Student: Which surface does this antibody Fv cover? Its target is a Hymenobacter protein containing a translation elongation factor EFTu/EF1A C-terminal domain.

Target sequence: MKNSETKRLELDFTCSLPEVRLRPGLRTSVWAEDAPEYCTPCEFQQVAGSSAPVRVKVVVLDPDDRITERYVHATFYFGHPGRIVGYGQLVALVGEED

Starting Fv: VH: QVQLQESGPGLVKPSETLSLTCTVSGGSITSSRYFWGWIRQPPGKGLEWIGSIYYKGFTLYNPSLKSRVTISVDTSKNQFSLKMNSMTAADTAVYYCARLVMLERTTKSAGVDFYLDYWGQGTLVTVSS VL: QSALTQPPSVSGAPGQRVAISCTGSSANIGGGYVVHWYQQLPRTAPKLLIYGNDERPSGVPDRFSGSQSGTSASLVITGLQPEDEADYFCQSMDFSLFAVVFGTGTKVTVL

The predicted pose of the binder on its target:
């Protein structure tokens, strides 16, 4: 089984900061609600829709394979703990191309 | 023990593209948790981070430079590279490559953080006609 | 790009104490990002001096110490030595830029 150190997450996302322009190429940090100590870099790749929740695809650096299928439906936070950019529920892990 | 060495031209004409390569020895570029970055320092001035790359291709760029910068990695040669197009006199600087250590959230840091633990010797790049 | 603000220079006699401030904003130090410090001896590359606000890498003397409070950080050198004459830079992450940002630099002069 190929260990992917990058994961592609599909989420239903709500932006919490009105000054943040949600668009492809937006870079920030992400963590699962139950594991805030494992904060990691991410980049928004696709943003579909205009009203919350917005369907997004996000590439996440996950070198320890901490984000698994068990997190489907879990809440993820984006930004950093003092300045939350937004949050979303994981819809699916999208397969990474070889 | 890890060593980084910049290589490339010391002189670039205005509007041309700078191309630099950093060779990593004494350690592998494919280590997880490291980013590999470029920093510049105009003569007599401060340090400016240009961008960094994870060996699998995930890049981070200084937003002010992103439009003209490309950072790439060649894992087979244990090297990473910088291309910066549309060079001007303001881009004259010493260019350093460096290893960035990614700190995950800790008791002291609320978010993703980086520090630069190994630096190359630097190479002066002069932009002149 | 906005840098972290440092005094341009500080000075002290051998054996004295000097402190270098590093002032950021709520987007970086004030947002909970830690501060790292680099020493740049004349005509050399920067070298990591302090990371994670107050951690010393192996080989850095304990006369160097760091701290952080609010939107600011401080590097303190006690027992100042002639070889400490160098430029010192602070560095943090900035979440609004999602970028590594450096301080403006401080020249330490040993009198």

Tutor: It covers strands carrying Arg27, Pro41 and Leu61, and loops carrying Glu5, Asp64 and His80. Numbering runs sequentially along each chain, and only binder residues are marked VH or VL. All structures and outcomes here are computed predictions, untested by experiment.

Student: What do VH R105G, VH K108R and VL F98V do?

Tutor: Predicted binding is much weaker. VH Arg105 rests on Pro36 and Pro81, and VL Phe98 on Arg27, Thr28 and Pro41, while VH Lys108 has no lasting contact. The smaller replacements probably sacrifice packing, but the new design has no reliable placement to confirm it.

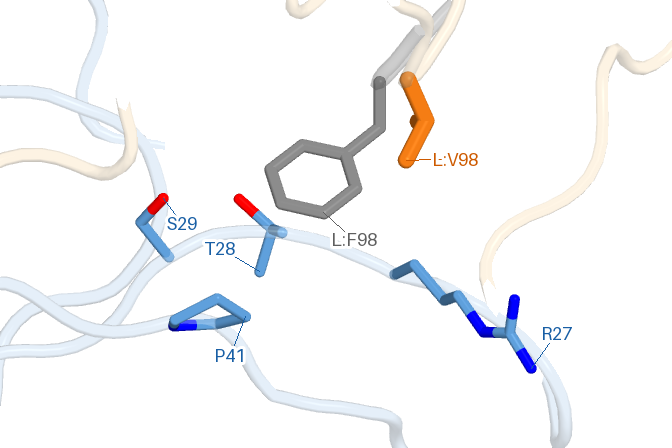
VL F98V near Arg27 and Pro41, with the old side chain gray, the new orange and target residues blue. The close-ups each come from a single predicted structure, whose polar contacts are dashed; some don't hold up in repeat predictions, and the text doesn't count them.

Student: And VH R33S, VH F35Y and VL S26T?

Tutor: That design scores far below the start, with an uncertain pose. Of the three original residues, only VH Phe35 has a steady partner, Leu61. An added hydroxyl may suit that nonpolar neighbor poorly.

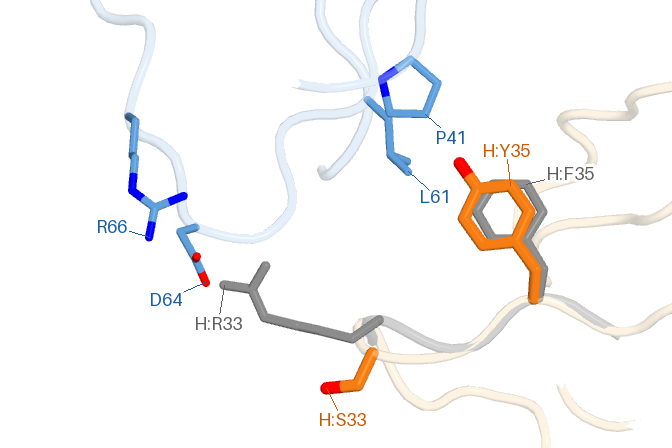
VH F35Y and R33S near Leu61 and Asp64.

Student: How about VH R33F, L60N and G111L?

Tutor: The predicted effect is negative. VH Leu60 lies against Arg27, VH Gly111 grazes Cys39 and His80, and VH Arg33 has no regular partner. Asparagine might pack less well than leucine, though the new contacts are unresolved.

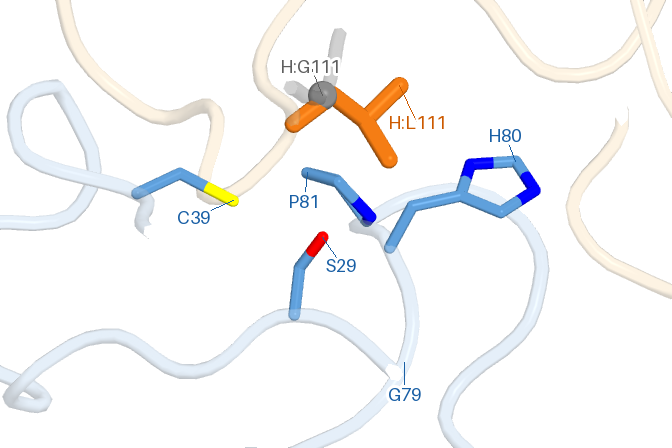
VH G111L near Cys39, His80 and Pro81.

Student: What about VH F58M, VH A110P and VL S26T?

Tutor: They give a poorer predicted binder, without a dependable pose. VH Phe58 spreads over Pro41, Cys42, Glu43 and Val59, which flexible methionine may cover less well. VH Ala110 only brushes His80 and Pro81.

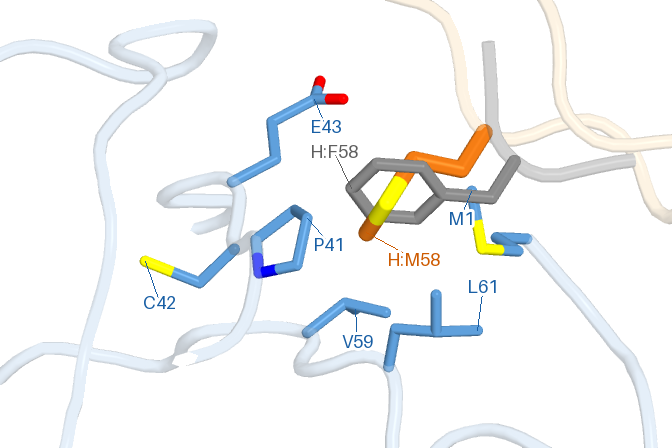
VH F58M near Pro41, Cys42, Glu43 and Val59.

Student: Suppose we take VH F35L, VH Y61R and VL F95I?

Tutor: They are predicted to weaken binding greatly. The rings against Leu61 and, from VL Phe95, against His80 and Arg83 are removed. VH Arg61 could also repel Arg27, which the tyrosine skims, but the geometry is unsettled.

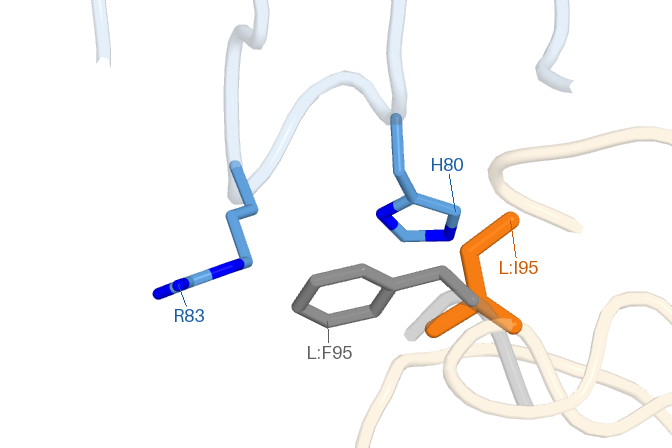
VL F95I near His80 and Arg83.

Student: And VH S32D with VL Y33F and F98S?

Tutor: The predicted effect is strongly negative, and the placement doubtful. Serine is probably too small to replace VL Phe98, and VH Asp32 could bring negative charge near Glu5. VL Tyr33, which lies on His80, loses its hydroxyl.

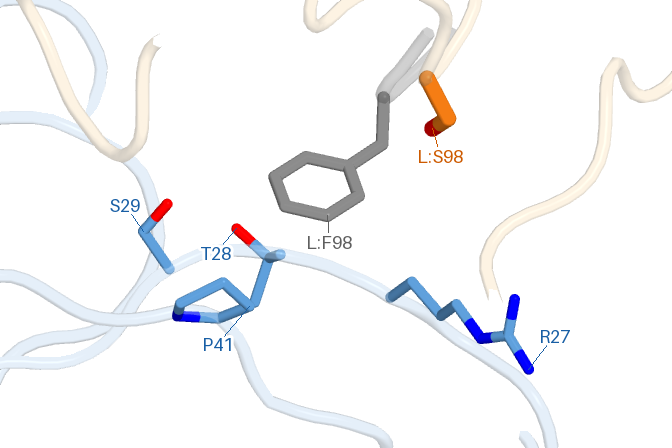
VL F98S near Arg27, Thr28 and Pro41.

Student: What happens with VH S31T, M102L and E104Q?

Tutor: This scores above the start and becomes the working design. In CDR-H3, VH Glu104 sits near the similarly charged Asp64, whereas neutral glutamine hydrogen-bonds to Thr40 and meets Pro63. VH Leu102 keeps methionine's contact with Pro41 but not Leu61, and VH position 31 stays unengaged. VH Arg33 now lies on Pro63 and forms a salt bridge with Asp64. Relief of repulsion is a plausible cause, though no substitution is tested alone.

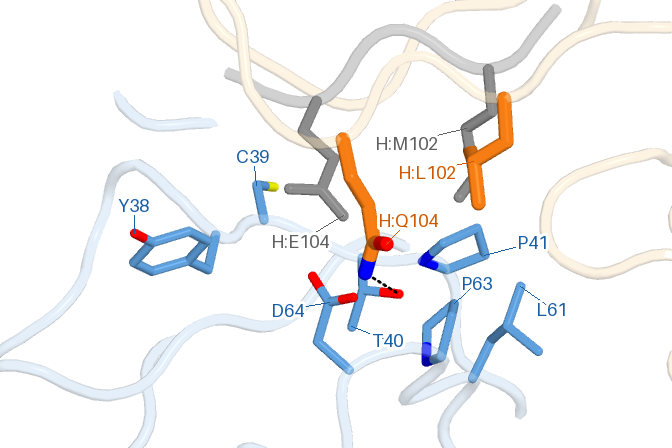
VH E104Q and M102L near Thr40, Pro41, Pro63 and Asp64.

Student: On that background, what of VH R105G, VH V112D and VL F98I?

Tutor: Predicted binding is far weaker, with no trustworthy pose. VH Val112 nestles against Cys39, Thr40 and Pro41, where burying a charge would likely be costly. The side chains of VH Arg105, now on Tyr38, and VL Phe98 also shrink.

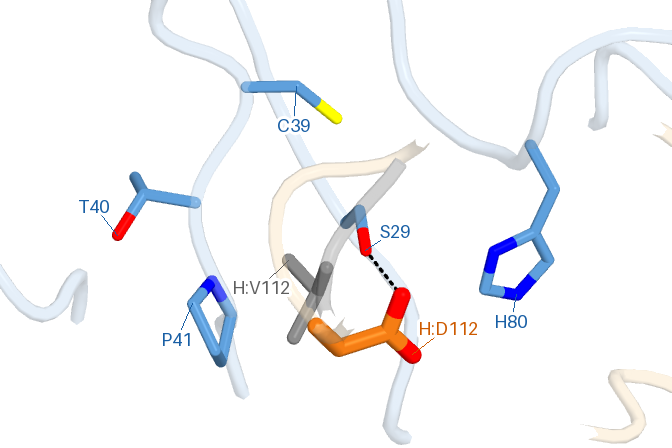
VH V112D near Cys39, Thr40 and Pro41.

Student: And VH S32G, F35W and R105K?

Tutor: These make a much poorer predicted binder. Tryptophan may be too bulky beside Leu61, and lysine lacks arginine's flat end for lying on Tyr38. Both ideas are tentative, since the complex is poorly defined.

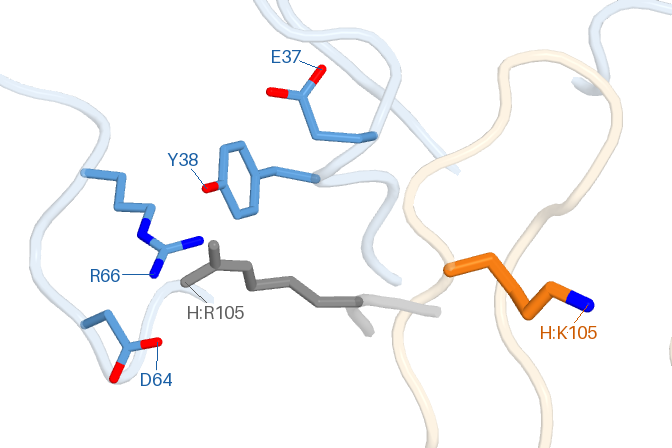
VH R105K near Glu37 and Tyr38.

Student: How do VH Y54D, VH G111D and VL G31Y fare?

Tutor: They score far below the working design and leave the pose in doubt. VH Tyr54 hydrogen-bonds to Glu5 and leans on it and Leu61, whereas aspartate would likely repel Glu5. Bulk at VL Gly31 could disturb its backbone hydrogen bond to His80.

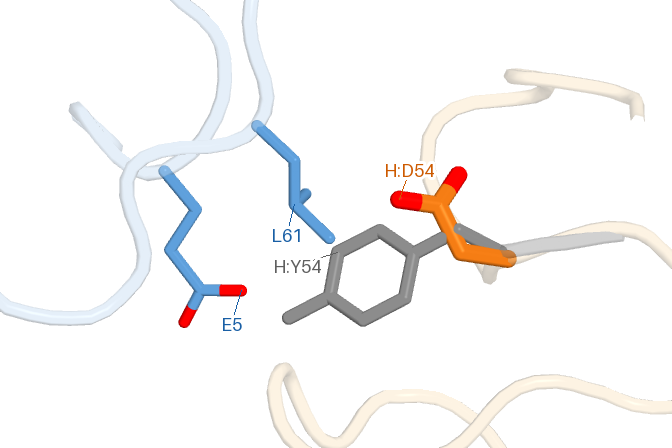
VH Y54D near Glu5 and Leu61.

Student: What about VH R33Q, VH R105G and VL F95G?

Tutor: The predicted effect is large and negative. Glutamine cannot form the salt bridge to Asp64, and the glycines remove the side chains meeting Tyr38, His80 and Arg83. Where this design would sit is unclear.

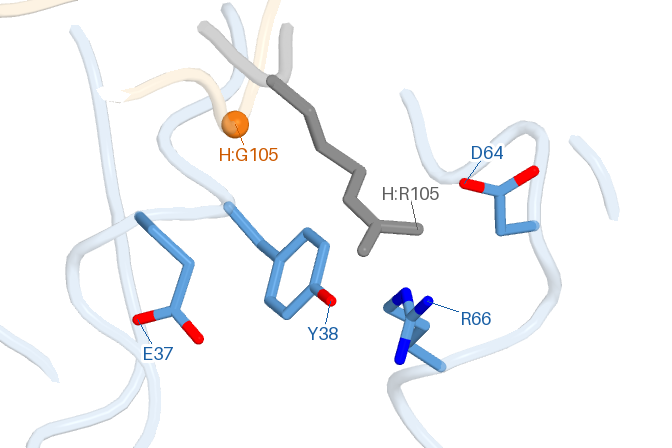
VH R105G near Glu37 and Tyr38.

Student: And VH F58V, VH V112I and VL Y33W?

Tutor: Together they are predicted to weaken binding sharply. Valine has less reach than VH Phe58, while the larger residues might crowd Pro41 and His80. No firm pose distinguishes these possibilities.

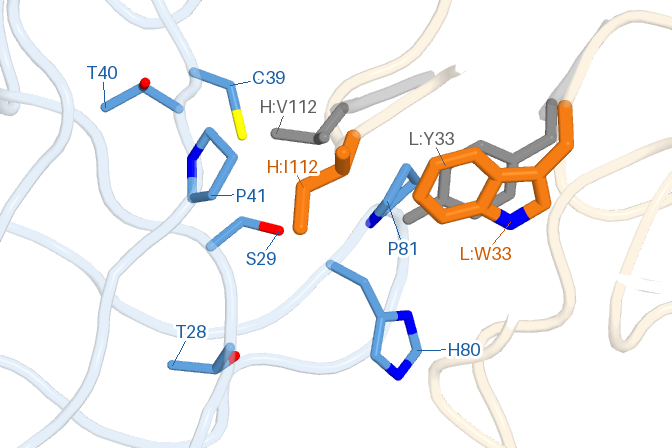
VH V112I and VL Y33W near Cys39, Pro41 and His80.

Student: What do VH Q104G, VH V112G and VL F95L give?

Tutor: A far poorer predicted binder, of uncertain orientation. The glycines remove the side chains meeting Cys39, Thr40 and Pro41 and may loosen CDR-H3. Leucine offers His80 and Arg83 no aromatic face.

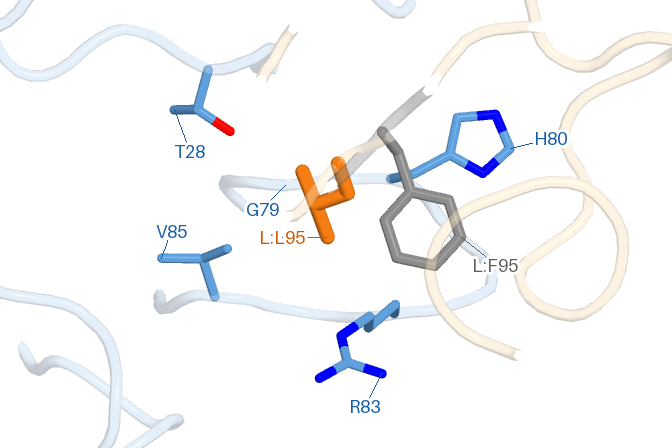
VL F95L near His80 and Arg83.

Student: How about VH Y54M, VH L60I and VL G31P?

Tutor: Predicted binding is much weaker. VH Met54 retains Leu61 but loses Glu5, and VL Pro31 loses glycine's backbone bond to His80. VH Ile60 grazes Arg27, as leucine does. VH Ala110 gains packing on Pro81, while VH Arg33 leaves Pro63. The two missing hydrogen bonds are the likeliest explanation.

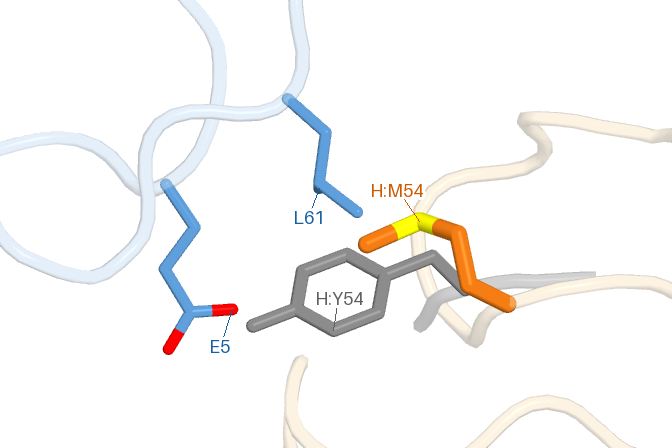
VH Y54M near Glu5 and Leu61.

Student: And VH F58Y with VL G31M and Y33W?

Tutor: They score well below the working design, without a credible placement. A hydroxyl joins the ring covering Pro41, Cys42 and Val59, and both VL residues beside His80 grow. Crowding is possible at either site.

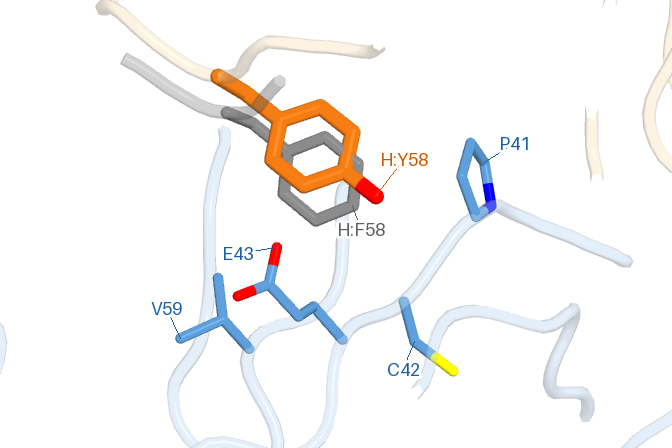
VH F58Y near Pro41, Cys42 and Val59.

Student: What follows from VH R33F, VH Q104L and VL F98E?

Tutor: They are predicted to weaken binding severely. Nonpolar side chains cannot keep the salt bridge to Asp64 or the hydrogen bond to Thr40. Glutamate might attract Arg27 but replaces a ring that also covers Thr28, Ser29 and Pro41. The resulting contacts are unknown.

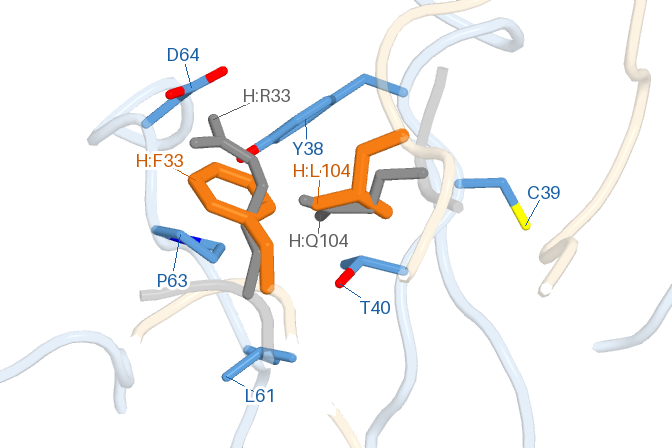
VH Q104L and R33F near Thr40, Pro63 and Asp64.

Student: What about VH Y34K, A110P and G111L?

Tutor: Predicted binding is stronger, so this becomes the working design. Where alanine only brushes His80 and Pro81, VH Pro110 fits against Trp31, Pro36, Cys39 and Pro81, a largely nonpolar patch suited to its ring. VH Leu111 lightly touches Cys39, His80 and Pro81, where glycine reaches only Cys39. VH position 34 remains unengaged, and VH Tyr61 settles on Arg27. A110P and G111L each appear in an earlier, lower-scoring design, so their companions evidently matter.

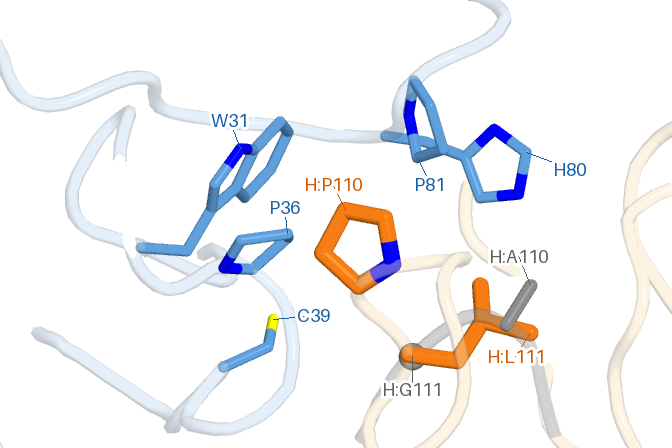
VH A110P and G111L near Trp31, Pro36, Cys39 and Pro81.

Student: And VH R105A, VH L111G and VL M93F?

Tutor: The predicted effect is negative. VH Ala105 rests on Glu37, which arginine just grazes, and VL position 93 has no steady contact either way. VH Gly111 only skims Cys39, VH Pro110 loses Trp31 and Pro36, and VH Tyr61 loses its packing on Arg27. The leucine may help seat the neighboring proline.

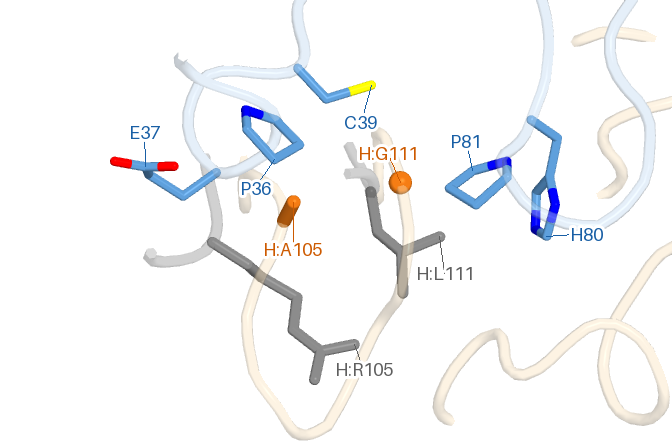
VH R105A and L111G near Glu37, Cys39 and Pro81.

Student: Which design is best overall?

Tutor: The one carrying VH S31T, Y34K, M102L, E104Q, A110P and G111L. It scores far above the start, with a confidently predicted interface.

Its sequence: VH: QVQLQESGPGLVKPSETLSLTCTVSGGSITTSRKFWGWIRQPPGKGLEWIGSIYYKGFTLYNPSLKSRVTISVDTSKNQFSLKMNSMTAADTAVYYCARLVLLQRTTKSPLVDFYLDYWGQGTLVTVSS VL: QSALTQPPSVSGAPGQRVAISCTGSSANIGGGYVVHWYQQLPRTAPKLLIYGNDERPSGVPDRFSGSQSGTSASLVITGLQPEDEADYFCQSMDFSLFAVVFGTGTKVTVL

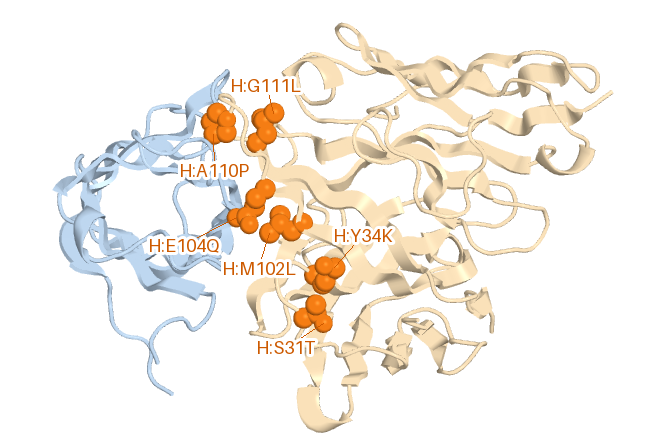
The final complex, target pale blue and binder pale orange, with side chains changed from the start as orange spheres.

Student: What does this target want from a binder?

Tutor: The predictions favor nonpolar cover around Pro41 from VH Phe58, VH Leu102, VH Val112 and VL Phe98, and proline at VH 110, beside VH Leu111, for the Trp31 patch. They favor aromatic rings at VH 35 against Leu61 and at VL 33 and 95 against His80.

The favored polar partners are VH Tyr54 and Tyr55 for Glu5, VH Thr59 for Arg27, the VL Gly31 backbone for His80 and VH Arg33 for Asp64. Neutral VH Gln104 fits too, now bonding to the Cys39 backbone.

They argue against negative charge near Glu5, Asp64 or Pro41, shrinking or resizing the contact rings, and replacing VL Gly31. Since the substitutions come in groups, each preference remains an inference.